Researcher: The target is a nucleotidyltransferase, with this sequence: MSKRNYILFLNDILKSSEKILRYADDKSFEEFVGDEMLTDAVIRNLEVIGEAVKNLPAGVKQKFGDIEWKKIAGLRNTLIHEYFGIDYEVLWGIVKNKVPQLKEQVEVILKGHEM

The starting minibinder is: SYGLIFYYFQKAFEEVFLARHEEAAEAGASEEELERSRRLTAEIMELARELAREYARRGLSLEELVRFLAFLVSLAGRGDYEGAVRALRRAL

Predicted complex (target, then binder):
Amino acid sequence: MSKRNYILFLNDILKSSEKILRYADDKSFEEFVGDEMLTDAVIRNLEVIGEAVKNLPAGVKQKFGDIEWKKIAGLRNTLIHEYFGIDYEVLWGIVKNKVPQLKEQVEVILKGHEM
Amino acid sequence: SYGLIFYYFQKAFEEVFLARHEEAAEAGASEEELERSRRLTAEIMELARELAREYARRGLSLEELVRFLAFLVSLAGRGDYEGAVRALRRAL
Repeated sequence: MSKRNYILFLNDILKSSEKILRYADDKSFEEFVGDEMLTDAVIRNLEVIGEAVKNLPAGVKQKFGDIEWKKIAGLRNTLIHEYFGIDYEVLWGIVKNKVPQLKEQVEVILKGHEM
Repeated sequence: SYGLIFYYFQKAFEEVFLARHEEAAEAGASEEELERSRRLTAEIMELARELAREYARRGLSLEELVRFLAFLVSLAGRGDYEGAVRALRRAL
């Protein structure tokens, strides 16, 4: 797989992370949960992130092994309770804690590539 | 808002279901009975979410939706998951 292809996947991760953070910016939990279009859009972007991570070469994931790639790829799946549907507290925690961390981590990778 | 009503319904239903599901398991309910209640609960969550979306799209009464969803929680408290599914299908 060419070096250019995996940079595109990293950019997909970054762009979807930025969208999630913009959509949820300045929202309370109640405002977030009460806005169906907002939560649907966030979940859709988590799916994009998960697929992009799955397409990253193993060598890239090994080089940046401090990043929890398996957990990131599975974030969308952790939202789905087997029989209660979406766990909105878990979704909120991902938005407030995991997505900002991921955005920073991917920014570092992409900046290092430019050099 | 309709999203918050659904969220609170989900939490209330979960609490009732988990308590009753544990009781059924301790009382010797078969794996088939326990799996059936899980499948019916998944269907109830899907249909209830769809109903709340319909209420939001059509601007239907919030109070009416709250009462209906509270009724579904009461059915779960009696273990009547089939009744909850039937009620949801009629409402949709």

Modeller: Every structure and binding outcome here is a computed prediction, not a measurement.

Researcher: The first step is R to L at position 38, in the binder's second helix. Is that likely to make it stickier?

Modeller: No, likely about the same, so the starting design stays. Both side chains rest against target Y83, suggesting that arginine's hydrocarbon stretch matters more here than its charge.

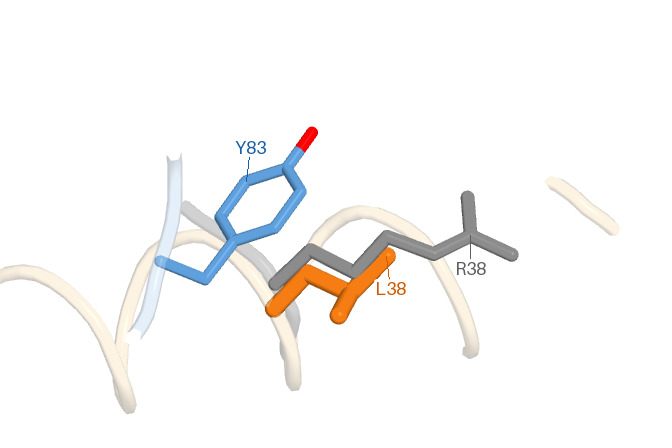
R to L at position 38 beside target Y83, with the old side chain gray, the new one orange and target residues blue. Only one of the repeated predictions is pictured each time, with dashes for its possible hydrogen bonds; the text counts only contacts that most of the models share.

Researcher: Take Y to F at position 7 with E to D at 14, both in the first helix. Does binding drop?

Modeller: Yes, predicted binding drops sharply. Binder Y7 lies against target F29, V33, Y88 and E89 and hydrogen-bonds to E89, while binder E14 meets target F84. The variant has no reliable placement. Losing the hydroxyl or shortening residue 14 could each be responsible.

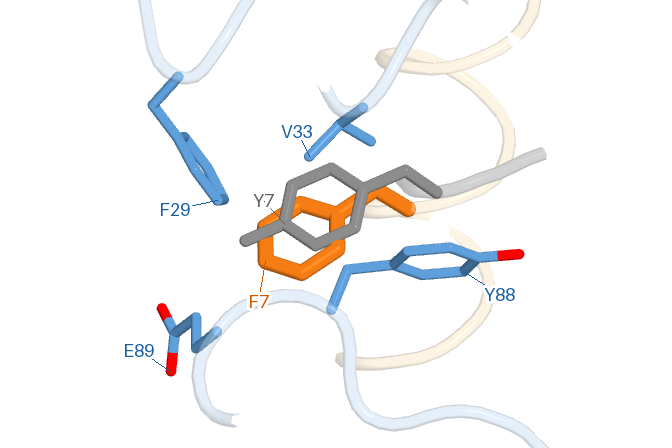
Y to F at position 7, with target F29, V33, Y88 and E89.

Researcher: Does F to W at position 17, with T to M at 41, improve recognition of the target?

Modeller: No, predicted recognition is far worse. The original residues reach target Y83 and F84 from the first and second helices. Enlarging both may crowd that loop, but the variant's position is too uncertain to tell.

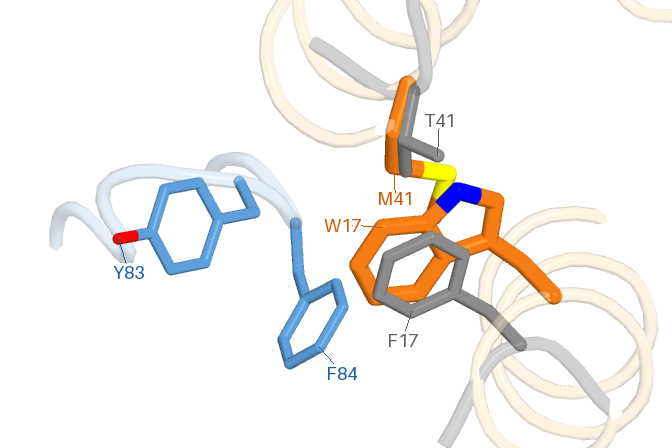
F to W at position 17 and T to M at 41, with target Y83 and F84.

Researcher: Is R to F at position 53, in the second helix, likely to make the binder stickier?

Modeller: No, likely unchanged. Binder R53 forms salt bridges with target E36 and D40, whereas phenylalanine only grazes E36. Those particular bridges therefore seem dispensable.

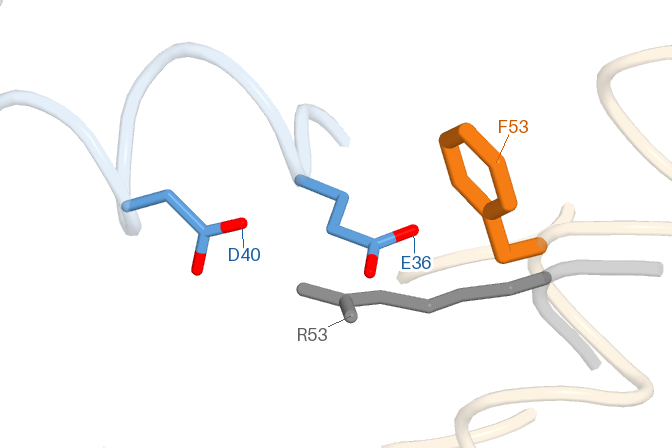
R to F at position 53, with target E36 and D40.

Researcher: Judge K to F at position 11 with R to K at 49. Does binding fall?

Modeller: Yes, it is predicted to fall steeply. Binder K11, in the first helix, pairs with target E89, and binder R49, in the second, with target D40. Phenylalanine removes one charge and lysine shortens the other's reach. Either could explain why no dependable complex emerges.

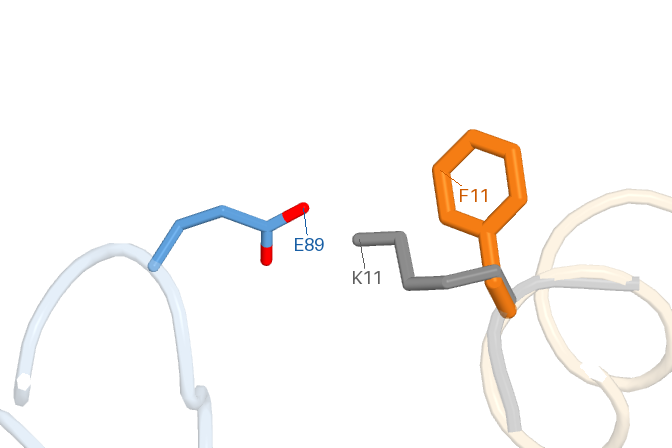
K to F at position 11, overlaid on the earlier design's pose, with target E89.

Researcher: Does Y to W at position 7 give better recognition?

Modeller: No, modelled recognition worsens, and the binder's placement becomes uncertain. Tryptophan may fit poorly among target F29, V33 and Y88. Like phenylalanine, it also lacks the hydroxyl that tyrosine can offer to target E89.

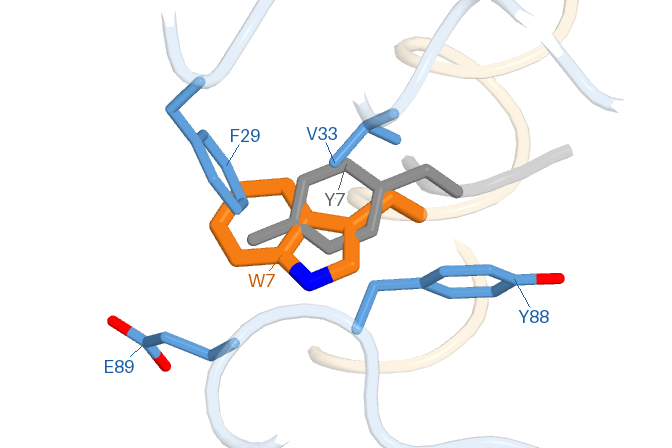
Y to W at position 7, with target F29, V33, Y88 and E89.

Researcher: Would R to N at position 53 make the binder stickier?

Modeller: No, likely less sticky. Asparagine cannot form salt bridges with target E36 and D40, and no clear binding arrangement appears. Since uncharged phenylalanine is tolerated, the problem may be lost bulk or asparagine's weak preference for helices.

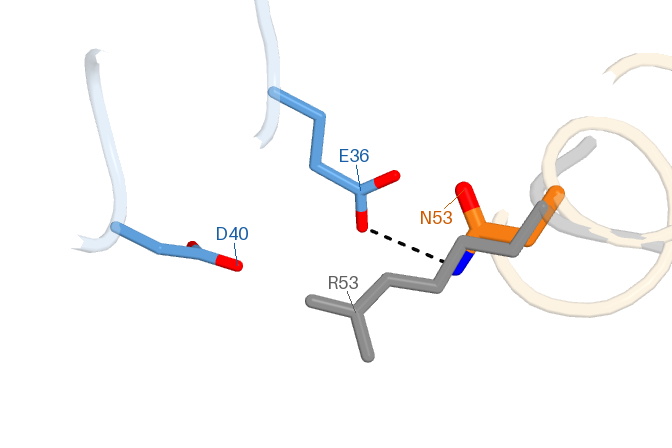
R to N at position 53, with target E36 and D40.

Researcher: Consider L to E at position 18, in the first helix. Does binding drop?

Modeller: Yes, by a large margin in the prediction. Binder L18 leans on target F84, and the variant cannot be placed with confidence. A negative charge is probably a poor neighbour for that nonpolar ring.

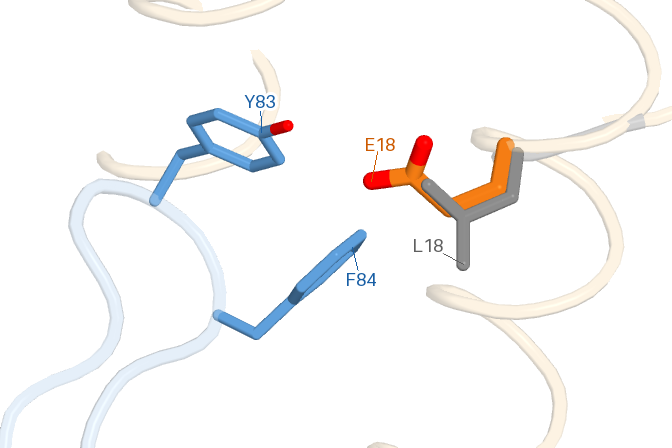
L to E at position 18, overlaid on the earlier design's pose, with target Y83 and F84.

Researcher: Does E to K at position 14 improve recognition?

Modeller: Yes, predicted recognition improves, making this the best design so far. Like glutamate, lysine lies against target F84. Its longer hydrocarbon stretch may cover the ring better, and its charge may suit nearby target D87, though no salt bridge appears. The gain comes despite binder R49 losing its bridge to target D40.

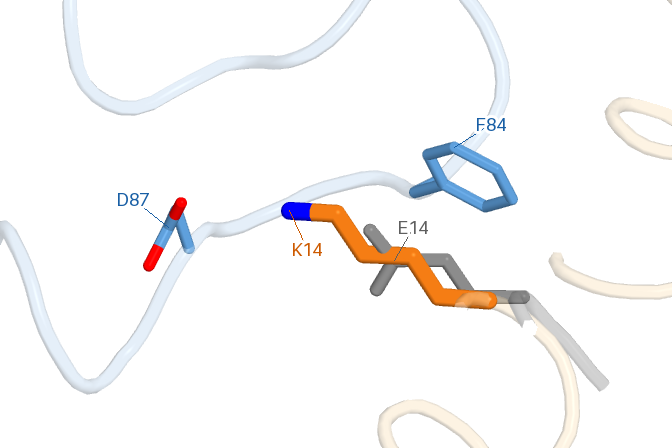
E to K at position 14, with target F84 and D87.

Researcher: With K14 kept, are F to L at position 17, M to A at 45 and R to L at 53 likely to make it stickier?

Modeller: No, likely far less sticky. Binder F17 and second-helix M45 both touch target F84, with F17 also on Y83, and binder R53 pairs with target E36. Smaller side chains may leave those rings uncovered, but three changes and an unreliable structure leave the cause open.

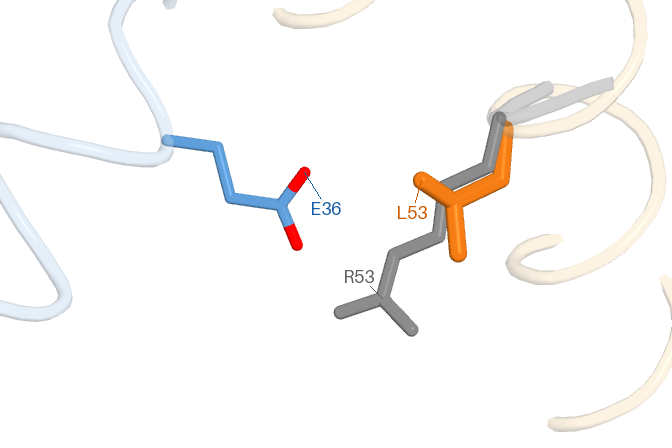
R to L at position 53, overlaid on the earlier design's pose, with target E36.

Researcher: Judge G to F at position 3, F to W at 17 and E to R at 46 together. Does binding drop?

Modeller: No, predicted binding climbs, and all three carry forward. Early in the first helix, binder G3 only brushes target V33 and G34, whereas F3 settles against G34 and E36. Binder W17 stays on target Y83 and F84, and second-helix residue 46 makes no lasting contact either way. Binder R49 regains target D40, while binder L18 slips off target F84. Added aromatic surface plausibly helps, but no single change can take the credit.

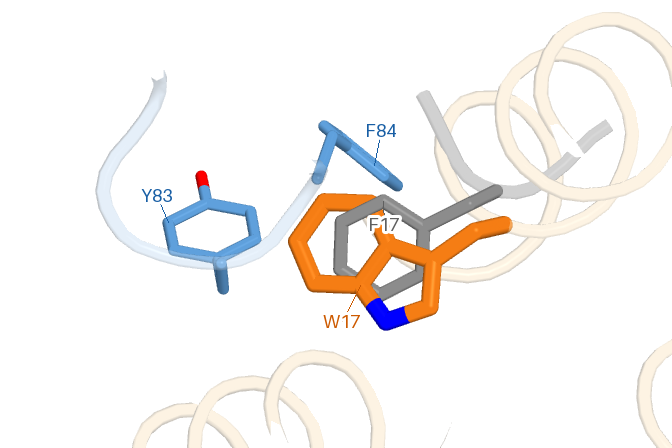
F to W at position 17, with target Y83 and F84.

Researcher: Does S to A at position 37, in the second helix, improve recognition?

Modeller: No, predicted recognition is essentially unaffected, and S37 stays. Neither side chain keeps in touch with the target, which probably explains it.

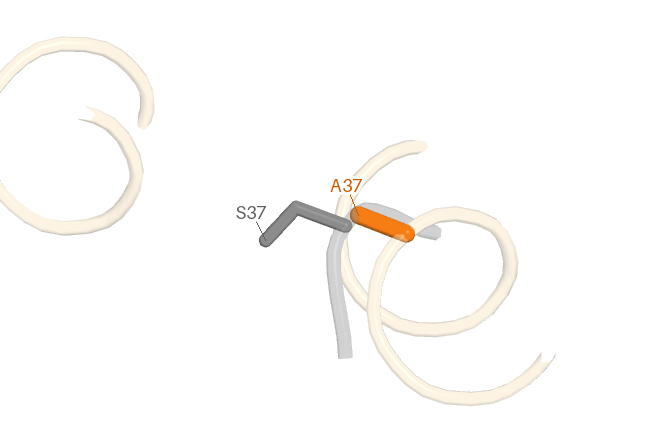
S to A at position 37, with no target residue close enough to draw.

Researcher: Is R to I at position 38 likely to make the binder stickier?

Modeller: No, likely less sticky. Isoleucine still meets target Y83, but binder A42 loses its contact with that ring. Leucine is tolerated in the starting design, so isoleucine's branching next to the backbone may be what disturbs the fit.

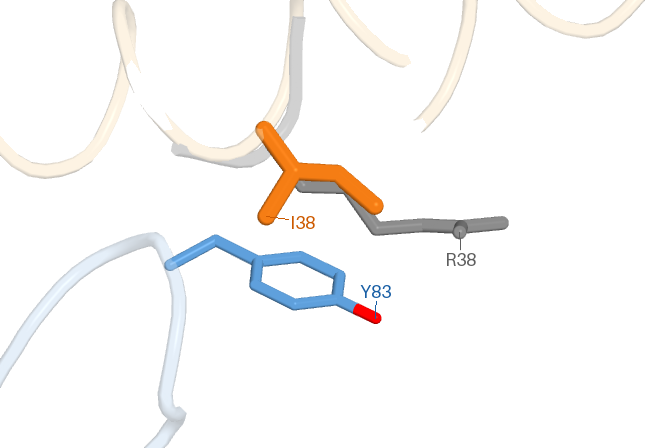
R to I at position 38, with target Y83.

Researcher: Take F to Y at position 3. Does binding weaken?

Modeller: Yes, it is predicted to weaken. Tyrosine keeps the contacts with target G34 and E36 and adds a hydrogen bond to E36, while binder L4 gains target V33. These contacts do not explain the loss.

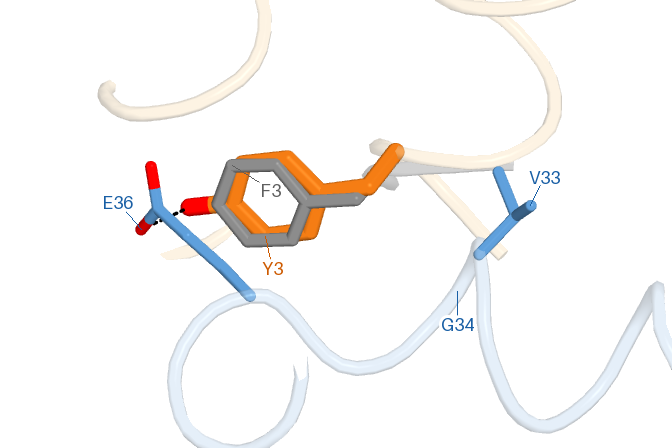
F to Y at position 3, with target V33, G34 and E36.

Researcher: Does F to V at position 3 give better recognition?

Modeller: No, computed recognition is much worse. Valine still reaches target G34 and E36, but binder Q10 stops resting on target Y88, and binder R49 loses its bridge to target E36. The smaller, branched side chain may shift how the binder sits.

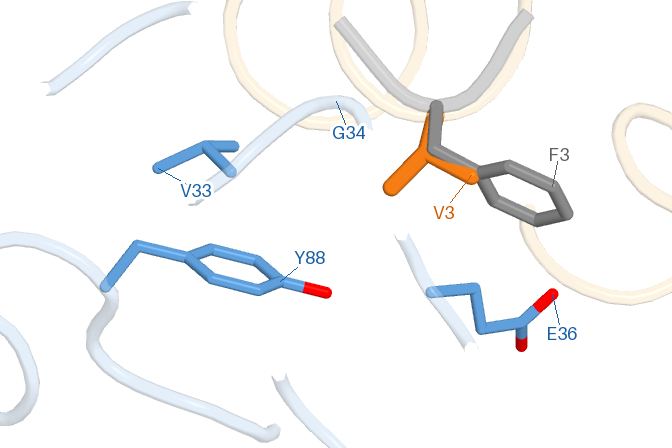
F to V at position 3, with target V33, G34, E36 and Y88.

Researcher: Would L to N at position 18, H to N at 21 and V to T at 66 make it stickier?

Modeller: No, likely about the same, so none is kept. Binder L18 has no consistent contact at this stage, and N18 only skims target F84. Binder residues 21 and 66, in the first and third helices, hold no contact before or after, so there is probably little to lose.

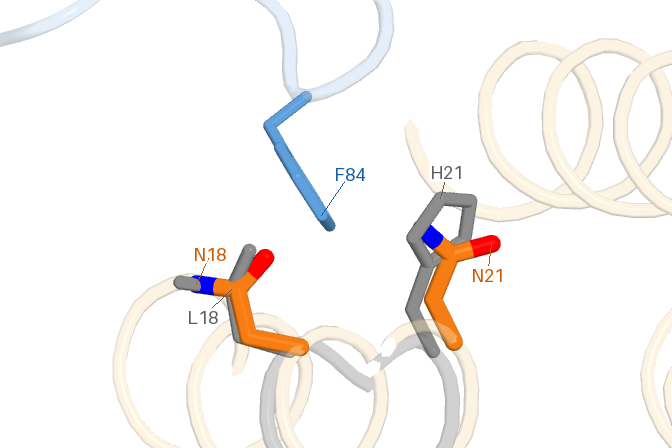
L to N at position 18 and H to N at 21, with target F84.

Researcher: Judge F to E at position 71, in the third helix, with G to R at 79, in a loop. Does binding drop?

Modeller: No, predicted binding rises, and this becomes the best design so far. Neither position steadily touches the target before or after, so contacts cannot account for the gain.

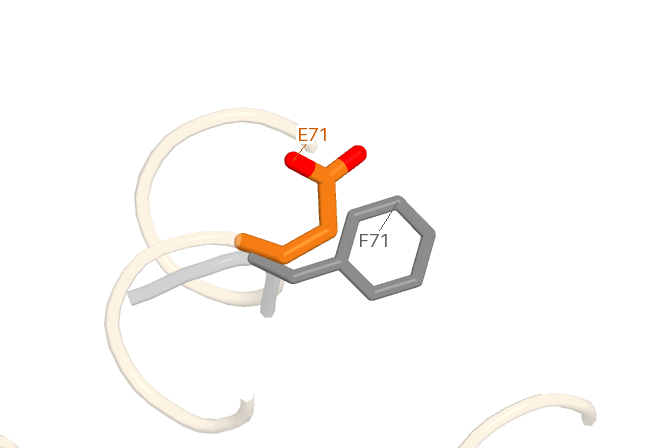
F to E at position 71, with no target residue close enough to draw.

Researcher: Does F to L at position 3, with R to A at 49, improve recognition?

Modeller: No, predicted recognition worsens greatly. Leucine still meets target G34 and E36, but alanine gives up arginine's salt bridges to target E36 and D40, and binder Q10 comes off target Y88. The missing bridges are a plausible cause, though losing the ring at position 3 may also matter.

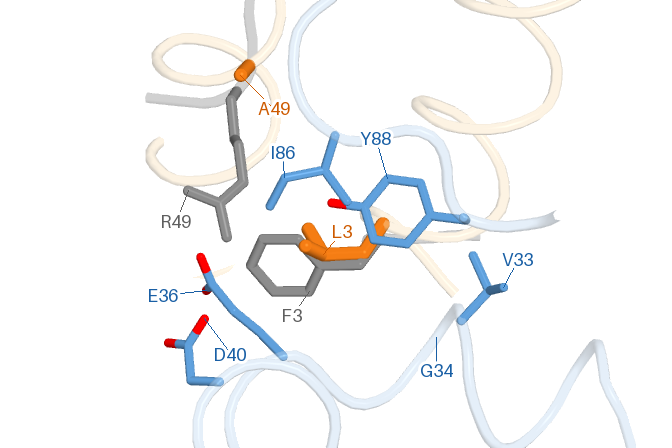
F to L at position 3 and R to A at 49, with target residues including G34, E36, D40 and Y88.

Researcher: Which design is best overall?

Modeller: The one carrying F3, K14, W17, R46, E71 and R79, which is predicted to bind far better than the start, with a confidently modelled interface: SYFLIFYYFQKAFKEVWLARHEEAAEAGASEEELERSRRLTAEIMRLARELAREYARRGLSLEELVRFLAELVSLAGRRDYEGAVRALRRAL

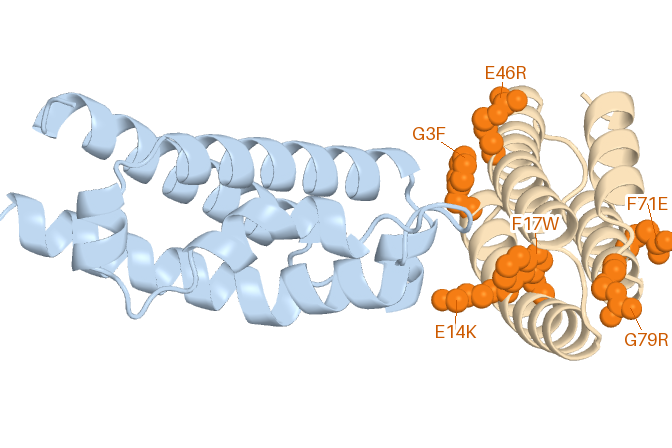
The final complex, with the target pale blue, the binder pale orange and side chains that differ from the start as orange spheres.

Researcher: What does this target want from a binder?

Modeller: The predictions favor surrounding target Y83 and F84 with nonpolar surface, supplied by binder K14, W17, L18, R38, T41, A42 and M45. Binder Q10 hydrogen-bonds to that loop's backbone at F84 and I86. They also favor tyrosine at binder position 7, against target F29, V33 and Y88, and phenylalanine at position 3, over target G34 and E36. Positive side chains meet the target's acids, with binder K11 at E89 and binder R49 at E36 and D40, although neither is changed in isolation. Binder position 53 seems to need size more than charge.

On the binder, the predictions argue against acidic residues at 14 or 18, tryptophan at 7, tyrosine or valine at 3, isoleucine at 38 and asparagine at 53. They also disfavor pairing W17 with M41, even though W17 belongs to the best design.